# Designing an antibody Fv against the spindle-E Tudor domain

The target was the Tudor domain of the probable ATP-dependent RNA helicase spindle-E from Aedes aegypti.

Target sequence: QFAVGQMVAAPLEEGSDRYARAVLKNYKNIRSTGDVMWTVFFLDYGHSSVLGQSAFRKLDGPLAYM

Starting Fv, numbered sequentially along each chain: VH: QVQLVQSGAEVKKPGASVKVSCKAFGYTSTRRSIHWVRQAPGQGLEWVGWINLDSGETNYAQKFQGRVTMTRDTSISTAYMELSRLRSDDTAVYYCARHRRYSAYLDIWGQGTMVTVSS VL: DIQMTQSPSSVSASVGDRVTIACRASESNLVYPNWYQQRPGKAPQLLIYATHRLHSGVPSRFSGSGSGTDFTLTINSLQPEDFATYYCQQEDEDPVTFGGGTKLEIK

Folding the sequences together gives this model.
């Protein structure tokens, strides 16, 4: 389960294997599909993205300490 | 790879109904929806509604409530839009488009179906 | 409902030009618009999603930006195939709404 304010590892681009830490800012349930979309903020890059929560990974190891 | 193919053009008289089909070909993801969007000649895009292909749930733009019915037959990967009590201002190209699961955009569009309503 | 107001309604430009198209949302609540390109006689095609993300296969001369209520699509070094109509779109809430479109014509 993901929550507002939680840090996660998120892909910098859809389908990318490049992950960076991001803060979960807000979410929206997509009625037409039943999916949950999150606005995330990439702390180290200073920009936001909108991603489905299935793309997130919990922070482990080095990313957790940045 | 994924393609949406719509049924052919229709010419209808005012008061009639039209049913447009939208068949999906190729690899498809689970838990997806089909949106219907129309475009009158020389005009912009107007959202008609969506249908969730898994549950069959629908949501329609207010101006179409009571006149539009969206259905699907998952066994043949086909969605339908039926519009009743047609008027001349329903003349438009009707598009189906796929709303991708875990994304907030319409990534695959059908070729469009021209529906002409004239006396 | 969220209204999307596009400007200008048409632009006349030359190959090589830089063109900017504006889209304004009537509400600022979590609007992350998509942009679609529609060539004459064709279905719309996704160009940009989530304000600034290029859809697969879209050339890097296209970019999107904005926040709050004000968003832009920019085409750097316009090419002949870019002469089309462009629509912004929101689906943060139903009803899904599109901007009125911007027709980009060759000067």
């Amino acid at each position: 389960q993901f929550a507002v304010g939680q840090m996660v590892a998120a892909p910098l681009e859809e389908g990318s294997d490049r992950y960076a830490r991001a803060v979960l800012k807000n979410y929206k349930n997509i009625r037409s599909t039943g999916d949950v979309m999150w606005t995330v903020f990439f702390l180290d890059y200073g920009h936001s993205s909108v991603l489905g929560q299935s793309a997130f990974r919990k922070l482990d190891g080095p990313l957790a300490y940045m | 790879q994924v393609q949406l193919v719509q049924s052919g053009a229709e010419v209808k008289k005012p008061g009639a109904s039209v049913k447009v089909s939208c068949k999906a070909f190729g690899y498809t993801s689970t838990r997806r929806s089909i949106h219907w969007v129309r475009q009158a000649p020389g005009q912009g895009l107007e959202w008609v509604g969506w249908i969730n292909l898994d549950s069959g749930e629908t949501n329609y733009a207010q101006k179409f409530q009571g006149r539009v019915t969206m259905t699907r037959d998952t066994s043949i990967s086909t969605a339908y839009m039926e519009l009743s009590r047609l008027r001349s201002d329903d003349t438009a190209v009707y598009y189906c488009a796929r709303h991708r699961r875990y994304s907030a955009y319409l990534d695959i569009w059908g070729q469009g179906t021209m529906v002409t309503v004239s006396s | 409902d969220i209204q999307m107001t596009q400007s200008p309604s048409s632009v006349s430009a030359s190959v090589g030009d830089r063109v900017t198209i504006a889209c304004r949302a009537s509400e600022s609540n979590l609007v992350y618009p998509n942009w679609y390109q529609q060539r004459p006689g064709k279905a719309p095609q996704l160009l940009i999603y989530a304000t600034h993300r290029l859809h697969s296969g879209v050339p890097s001369r296209f970019s999107g930006s904005g926040s709050g209520t004000d968003f832009t699509l920019t085409i750097n070094s316009l090419q002949p195939e870019d002469f089309a109509t462009y629509y912004c779109q929101q689906e943060d809430e139903d009803p899904v709404t599109f901007g009125g479109g911007t027709k980009l014509e060759i000067k």

All structures and binding outcomes here are predictions, with no experiments behind them.

## Heavy CDR3 and the light-chain surface

Trial 1 combined heavy Y102G with light N29I. The starting design could not be placed reliably on the target, so the old contacts were unknown. The predicted binding call was a gain, and this design became the parent, the base for further mutations. Heavy Gly102 hydrogen-bonded through its backbone to target Asp35, while light Ile29 found no lasting partner. Glycine may have let the loop approach more closely, though neither mutation was tested alone.

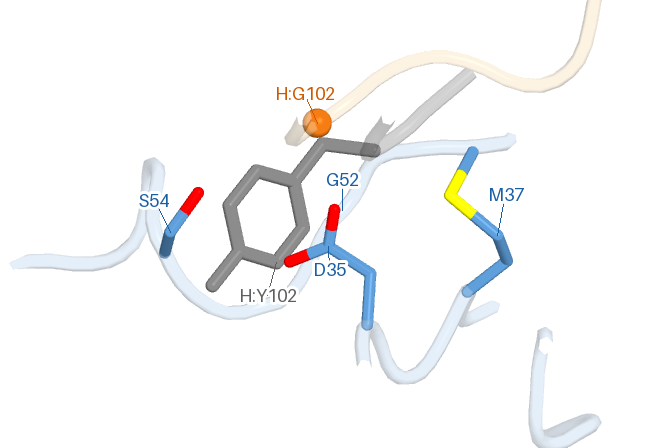
Heavy Y102G near target Asp35, Met37, Gly52 and Ser54, with the old side chain gray, the new residue orange and target residues blue. Here and below, any dashes link polar atoms that lie close in one sampled model; only those that persist from model to model count as bonds in the text.

Trial 2 paired heavy H99Q with light L30P. Heavy His99 had rested on target Thr33, and light Leu30 on target Asn26, Tyr27 and Lys28. Put simply, the pair was predicted to make the binder stick less tightly, and it was dropped. No reliable pose remained to show which mutation was responsible.

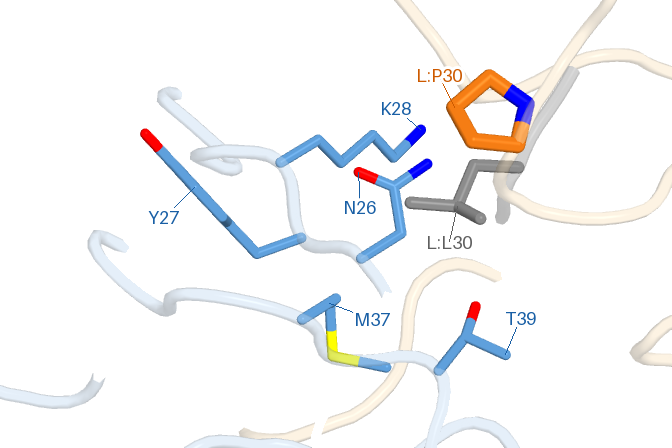
Light L30P beside target Asn26, Tyr27 and Lys28.

Trial 3 made light L30F/V31L, changing the same leucine and a valine that touched target Lys28 and Met37. With these introduced, the computed verdict was improvement, giving a new parent. Light Phe30 kept the leucine's contacts and added target Trp38 and Thr39, while light Leu31 lay against target Ile30 and Met37. The larger hydrophobic side chains probably covered these strands more fully.

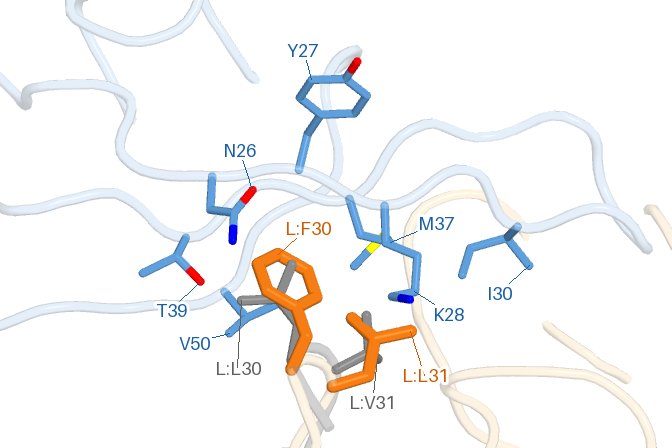
Light L30F/V31L with target Asn26, Lys28, Ile30, Met37 and Thr39.

Trial 4 made light Y32W/Y49R, whose tyrosines had touched target Val50 and Glu14, respectively. Predicted affinity was roughly maintained, and the parent stayed. Light Arg49, in the framework, formed a salt bridge with target Glu14, but light Trp32 held no consistent contact. The new charge pair may have been offset by contacts lost at target Met37 and Lys28.

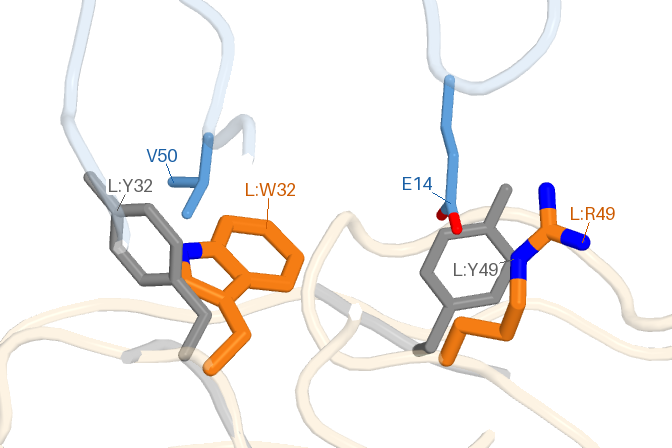
Light Y32W/Y49R with target Glu14 and Val50.

## The heavy loops around target Ser32 and Asp35

Trial 5 made heavy H99Y/Y105H. The histidine had touched target Thr33, and the tyrosine had both leaned on and hydrogen-bonded to target Glu14. The modelled binding call was a loss, so neither was kept. Heavy Tyr99 reached target Ile30 as well as Thr33, but heavy His105 only grazed Glu14. The shorter ring probably could not reproduce the tyrosine's hydrogen bond, although either mutation could have contributed.

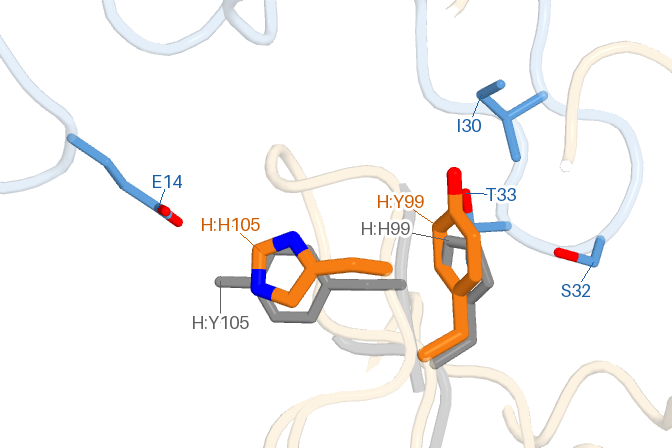
Heavy H99Y/Y105H with target Glu14, Ile30, Ser32 and Thr33.

Trial 6 combined heavy S33A, at a contact with target Ser32, and light H52S, where the histidine had no regular partner. The binder was predicted to stick about as before, and the parent stayed. Heavy Ala33 still touched target Ser32, suggesting that the hydroxyl was dispensable, and light Ser52 remained unengaged.

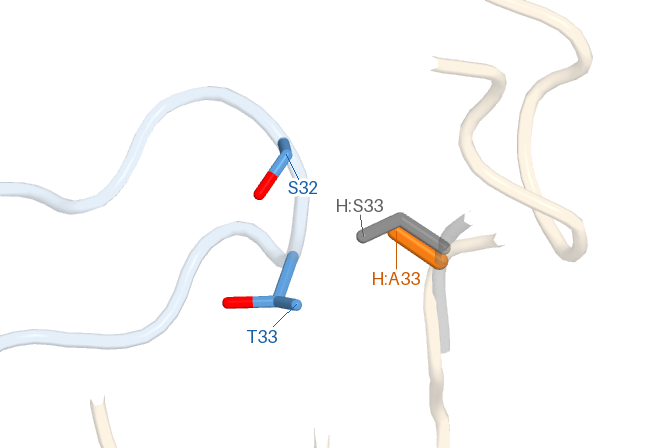
Heavy S33A beside target Ser32 and Thr33.

Trial 7 paired heavy G102V with light D92Y. The glycine's backbone had bonded to target Asp35, and the aspartate had touched target Lys28. The predicted verdict was impairment, and both were discarded. In a shifted pose, heavy Val102 met target Gly52 and Ala55 instead, and heavy Arg101 lost its salt bridge to target Asp35. Light Tyr92 stayed on target Lys28, adding a backbone hydrogen bond. The branched valine may have disfavored the loop shape that held Asp35.

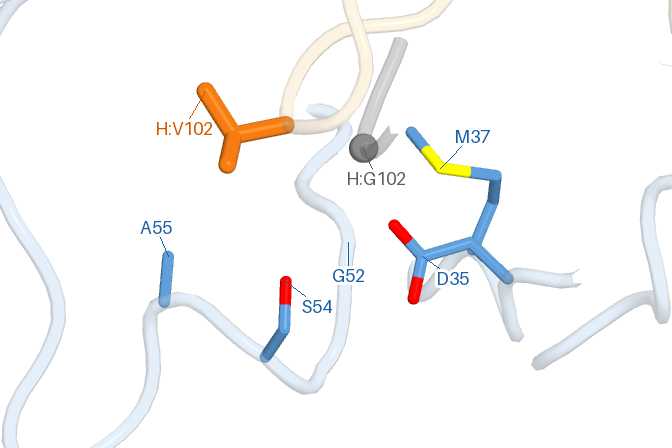
Heavy G102V with target Asp35, Gly52 and Ala55.

## Light CDR1 and the target strands

Trial 8 combined heavy N52Q with light F30E. The asparagine had hydrogen-bonded to the backbone of target Ser32, while the phenylalanine had covered target Asn26 through Lys28, Trp38 and Thr39. Relative to the parent, computed affinity was about level, and neither mutation was retained. Heavy Gln52 preserved its bond. Light Glu30 touched target Lys28 and hydrogen-bonded to target Asn26 and, through its own backbone, Thr39. Polar contacts may have substituted for aromatic packing.

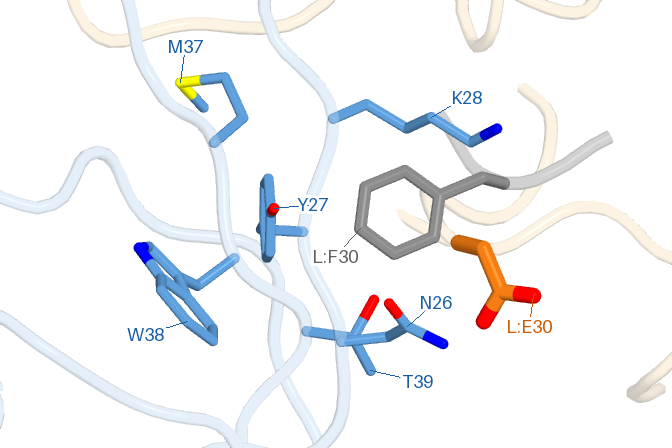
Light F30E with target Asn26, Lys28, Trp38 and Thr39.

Trial 9 revisited heavy S33A, beside target Ser32, with light F30P, replacing the same broadly packed ring. Put simply, the pair was expected to make the binder stick more tightly, and both were carried forward. Light Pro30 touched target Asn26 and Lys28, and its backbone hydrogen-bonded to target Thr39. Heavy Ala33 kept its contact, and light Leu31 gained target Trp38.

Since heavy S33A had been part of a neutral pair, proline was the likelier contributor, perhaps by stiffening the loop. It had also appeared in the loss in trial 2, but there it came with heavy H99Q and a different neighbor, light Val31.

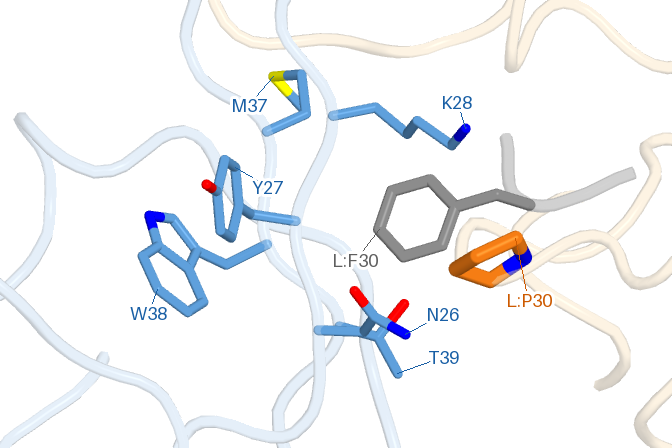
Light F30P with target Asn26, Lys28, Trp38 and Thr39.

Trial 10 made light P30F/Y32F, changing two residues that both engaged target Thr39. With these in place, the computed verdict was impairment, and the parent stood. Light Phe30 spread over more of the strands but lacked the backbone bond, and light Phe32 moved to target Val50. Broader coverage apparently did not repay the altered loop arrangement.

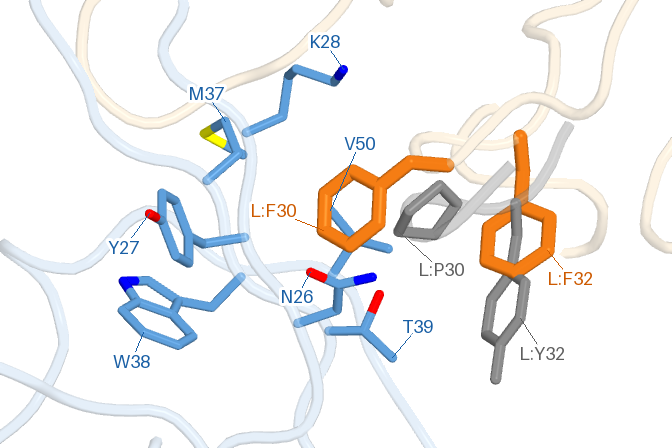
Light P30F/Y32F with target Asn26, Lys28, Thr39 and Val50.

Trial 11 paired heavy Y105A with light L31W. The tyrosine had bonded to target Glu14, and the leucine had nestled among target Lys28, Met37 and Trp38. Predicted affinity decreased relative to the parent, which was kept. Heavy Ala105 made no stable contact, and the pose shifted, putting light Trp31 against target Asn26 through Lys28 and Val50. The lost hydrogen bond and the tryptophan's bulk were both plausible causes.

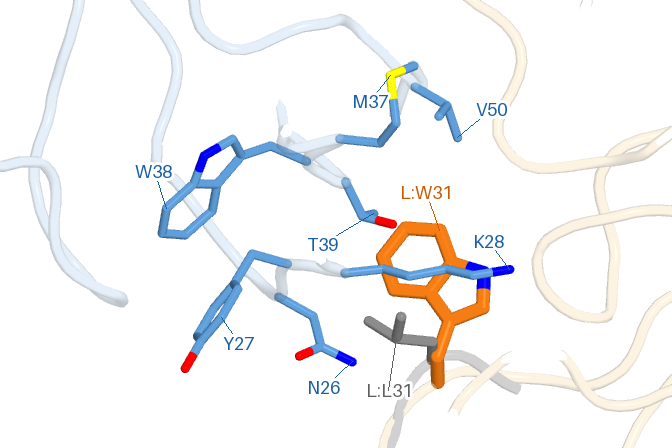
Light L31W near target Lys28, Met37, Trp38 and Val50, with the old binder laid onto the new pose.

Trial 12 combined heavy S103T with light P30F. The serine had only skimmed target Glu14, Asp35 and Met37, whereas the proline held target Asn26, Lys28 and Thr39. The predicted binding call was a loss, leaving the parent unchanged. Heavy Thr103 remained peripheral. Light Phe30 again packed widely without the backbone bond, and light Leu31 lost its packing. The echo of trial 10 pointed toward proline's removal, without isolating it.

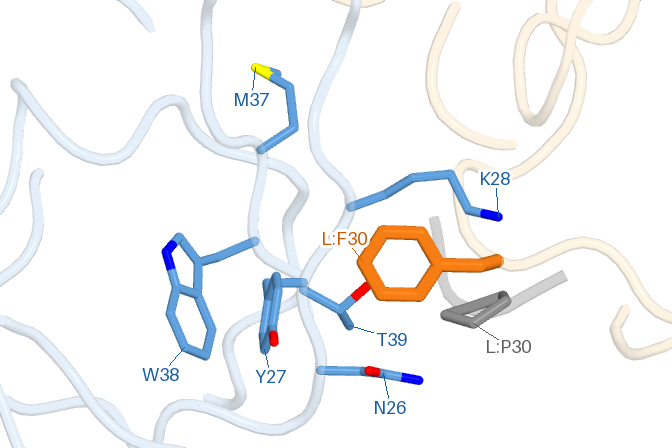
Light P30F with target Asn26, Lys28, Met37, Trp38 and Thr39.

## Heavy CDR1 and CDR3 around target Thr33

Trial 13 made heavy H99E/S103T. The histidine had hydrogen-bonded to target Ser32 and touched Thr33, while the serine lay at the fringe. The binder was predicted to stick less tightly, and the pair was set aside. Heavy Glu99 reproduced both contacts and heavy Thr103 stayed marginal, so the local contacts did not explain the result.

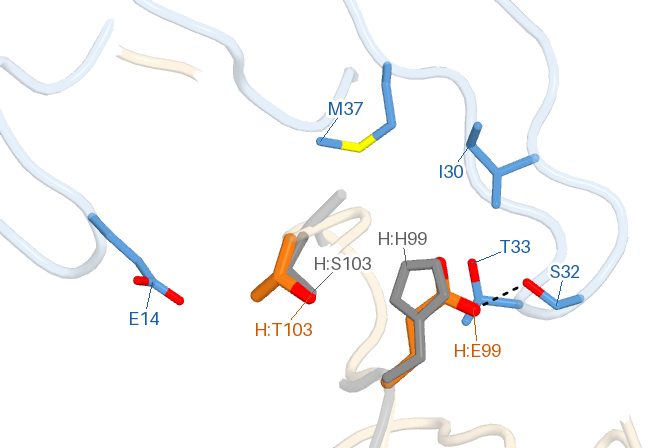
Heavy H99E/S103T with target Glu14, Ser32, Thr33 and Met37.

Trial 14 made heavy A33L/H35T. The alanine had sat against target Ser32, which the histidine only brushed. The computed verdict was severe impairment, and the parent was retained. The binder could no longer be placed with confidence. Leucine may have crowded a site that accepted serine and alanine, or losing heavy His35 may have unsettled the nearby loops.

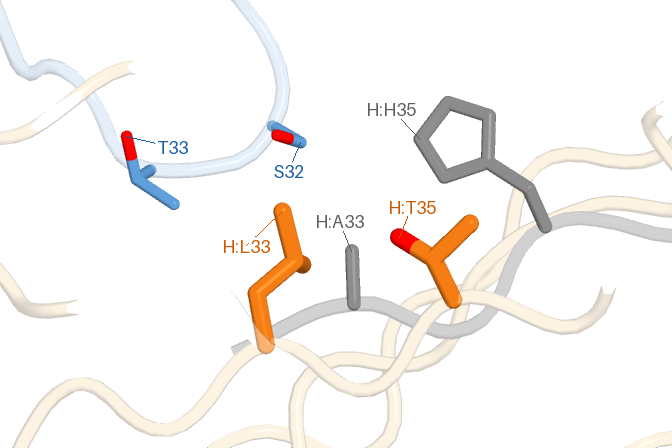
Heavy A33L/H35T beside target Ser32 and Thr33.

Trial 15 paired heavy R32N with light H52S. The arginine had touched target Thr33 and the histidine target Ser48, each hydrogen-bonding to its partner's backbone. Predicted affinity decreased slightly, and the parent stayed. Heavy Asn32 scarcely reached target Thr33, and light Ser52 had no steady partner. New contacts from heavy Arg101 to target Thr33 and Gly34 may have cushioned the loss.

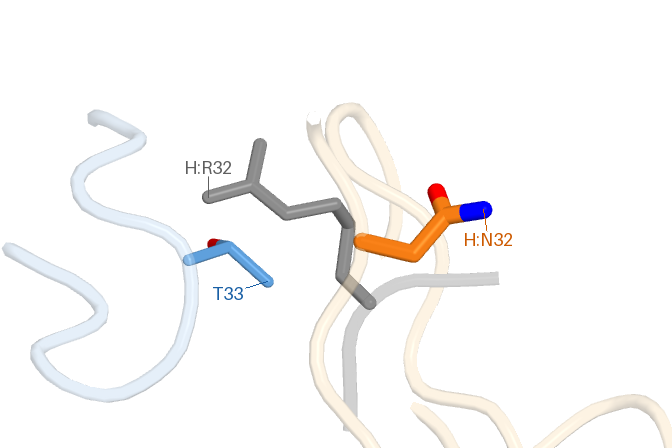
Heavy R32N beside target Thr33.

## The whole interface

The best design came from trial 9 and carried heavy S33A/Y102G and light N29I/L30P/V31L. It was predicted to bind far better than the start, with moderate confidence in its modelled interface.

Final Fv: VH: QVQLVQSGAEVKKPGASVKVSCKAFGYTSTRRAIHWVRQAPGQGLEWVGWINLDSGETNYAQKFQGRVTMTRDTSISTAYMELSRLRSDDTAVYYCARHRRGSAYLDIWGQGTMVTVSS VL: DIQMTQSPSSVSASVGDRVTIACRASESIPLYPNWYQQRPGKAPQLLIYATHRLHSGVPSRFSGSGSGTDFTLTINSLQPEDFATYYCQQEDEDPVTFGGGTKLEIK

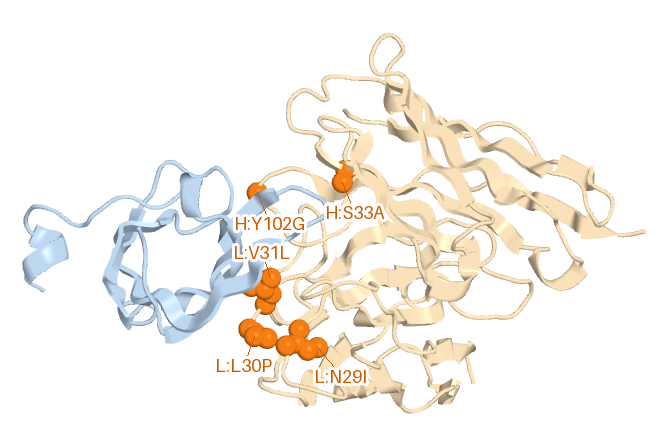
The final complex, with the target pale blue, the binder pale orange and side chains that differ from the start as orange spheres.

On the target's strands, the predictions favored proline at light 30, with its backbone bonded to target Thr39, and a medium hydrophobic side chain such as leucine at light 31. Around target Ser32 and Thr33, they favored a small residue at heavy 33 and histidine at heavy 99, where every replacement belonged to a losing pair. Heavy Arg101 and a flexible Gly102 held target Asp35, heavy Tyr105 reached target Glu14, and heavy Glu57 paired with target Arg31.

They argued against bulk at heavy 33, heavy 102 or light 31, and against shortening heavy Tyr105. Because mutations always came in pairs, these preferences are inferences, but together they favored close fit and well-placed hydrogen bonds over simply covering more of the target.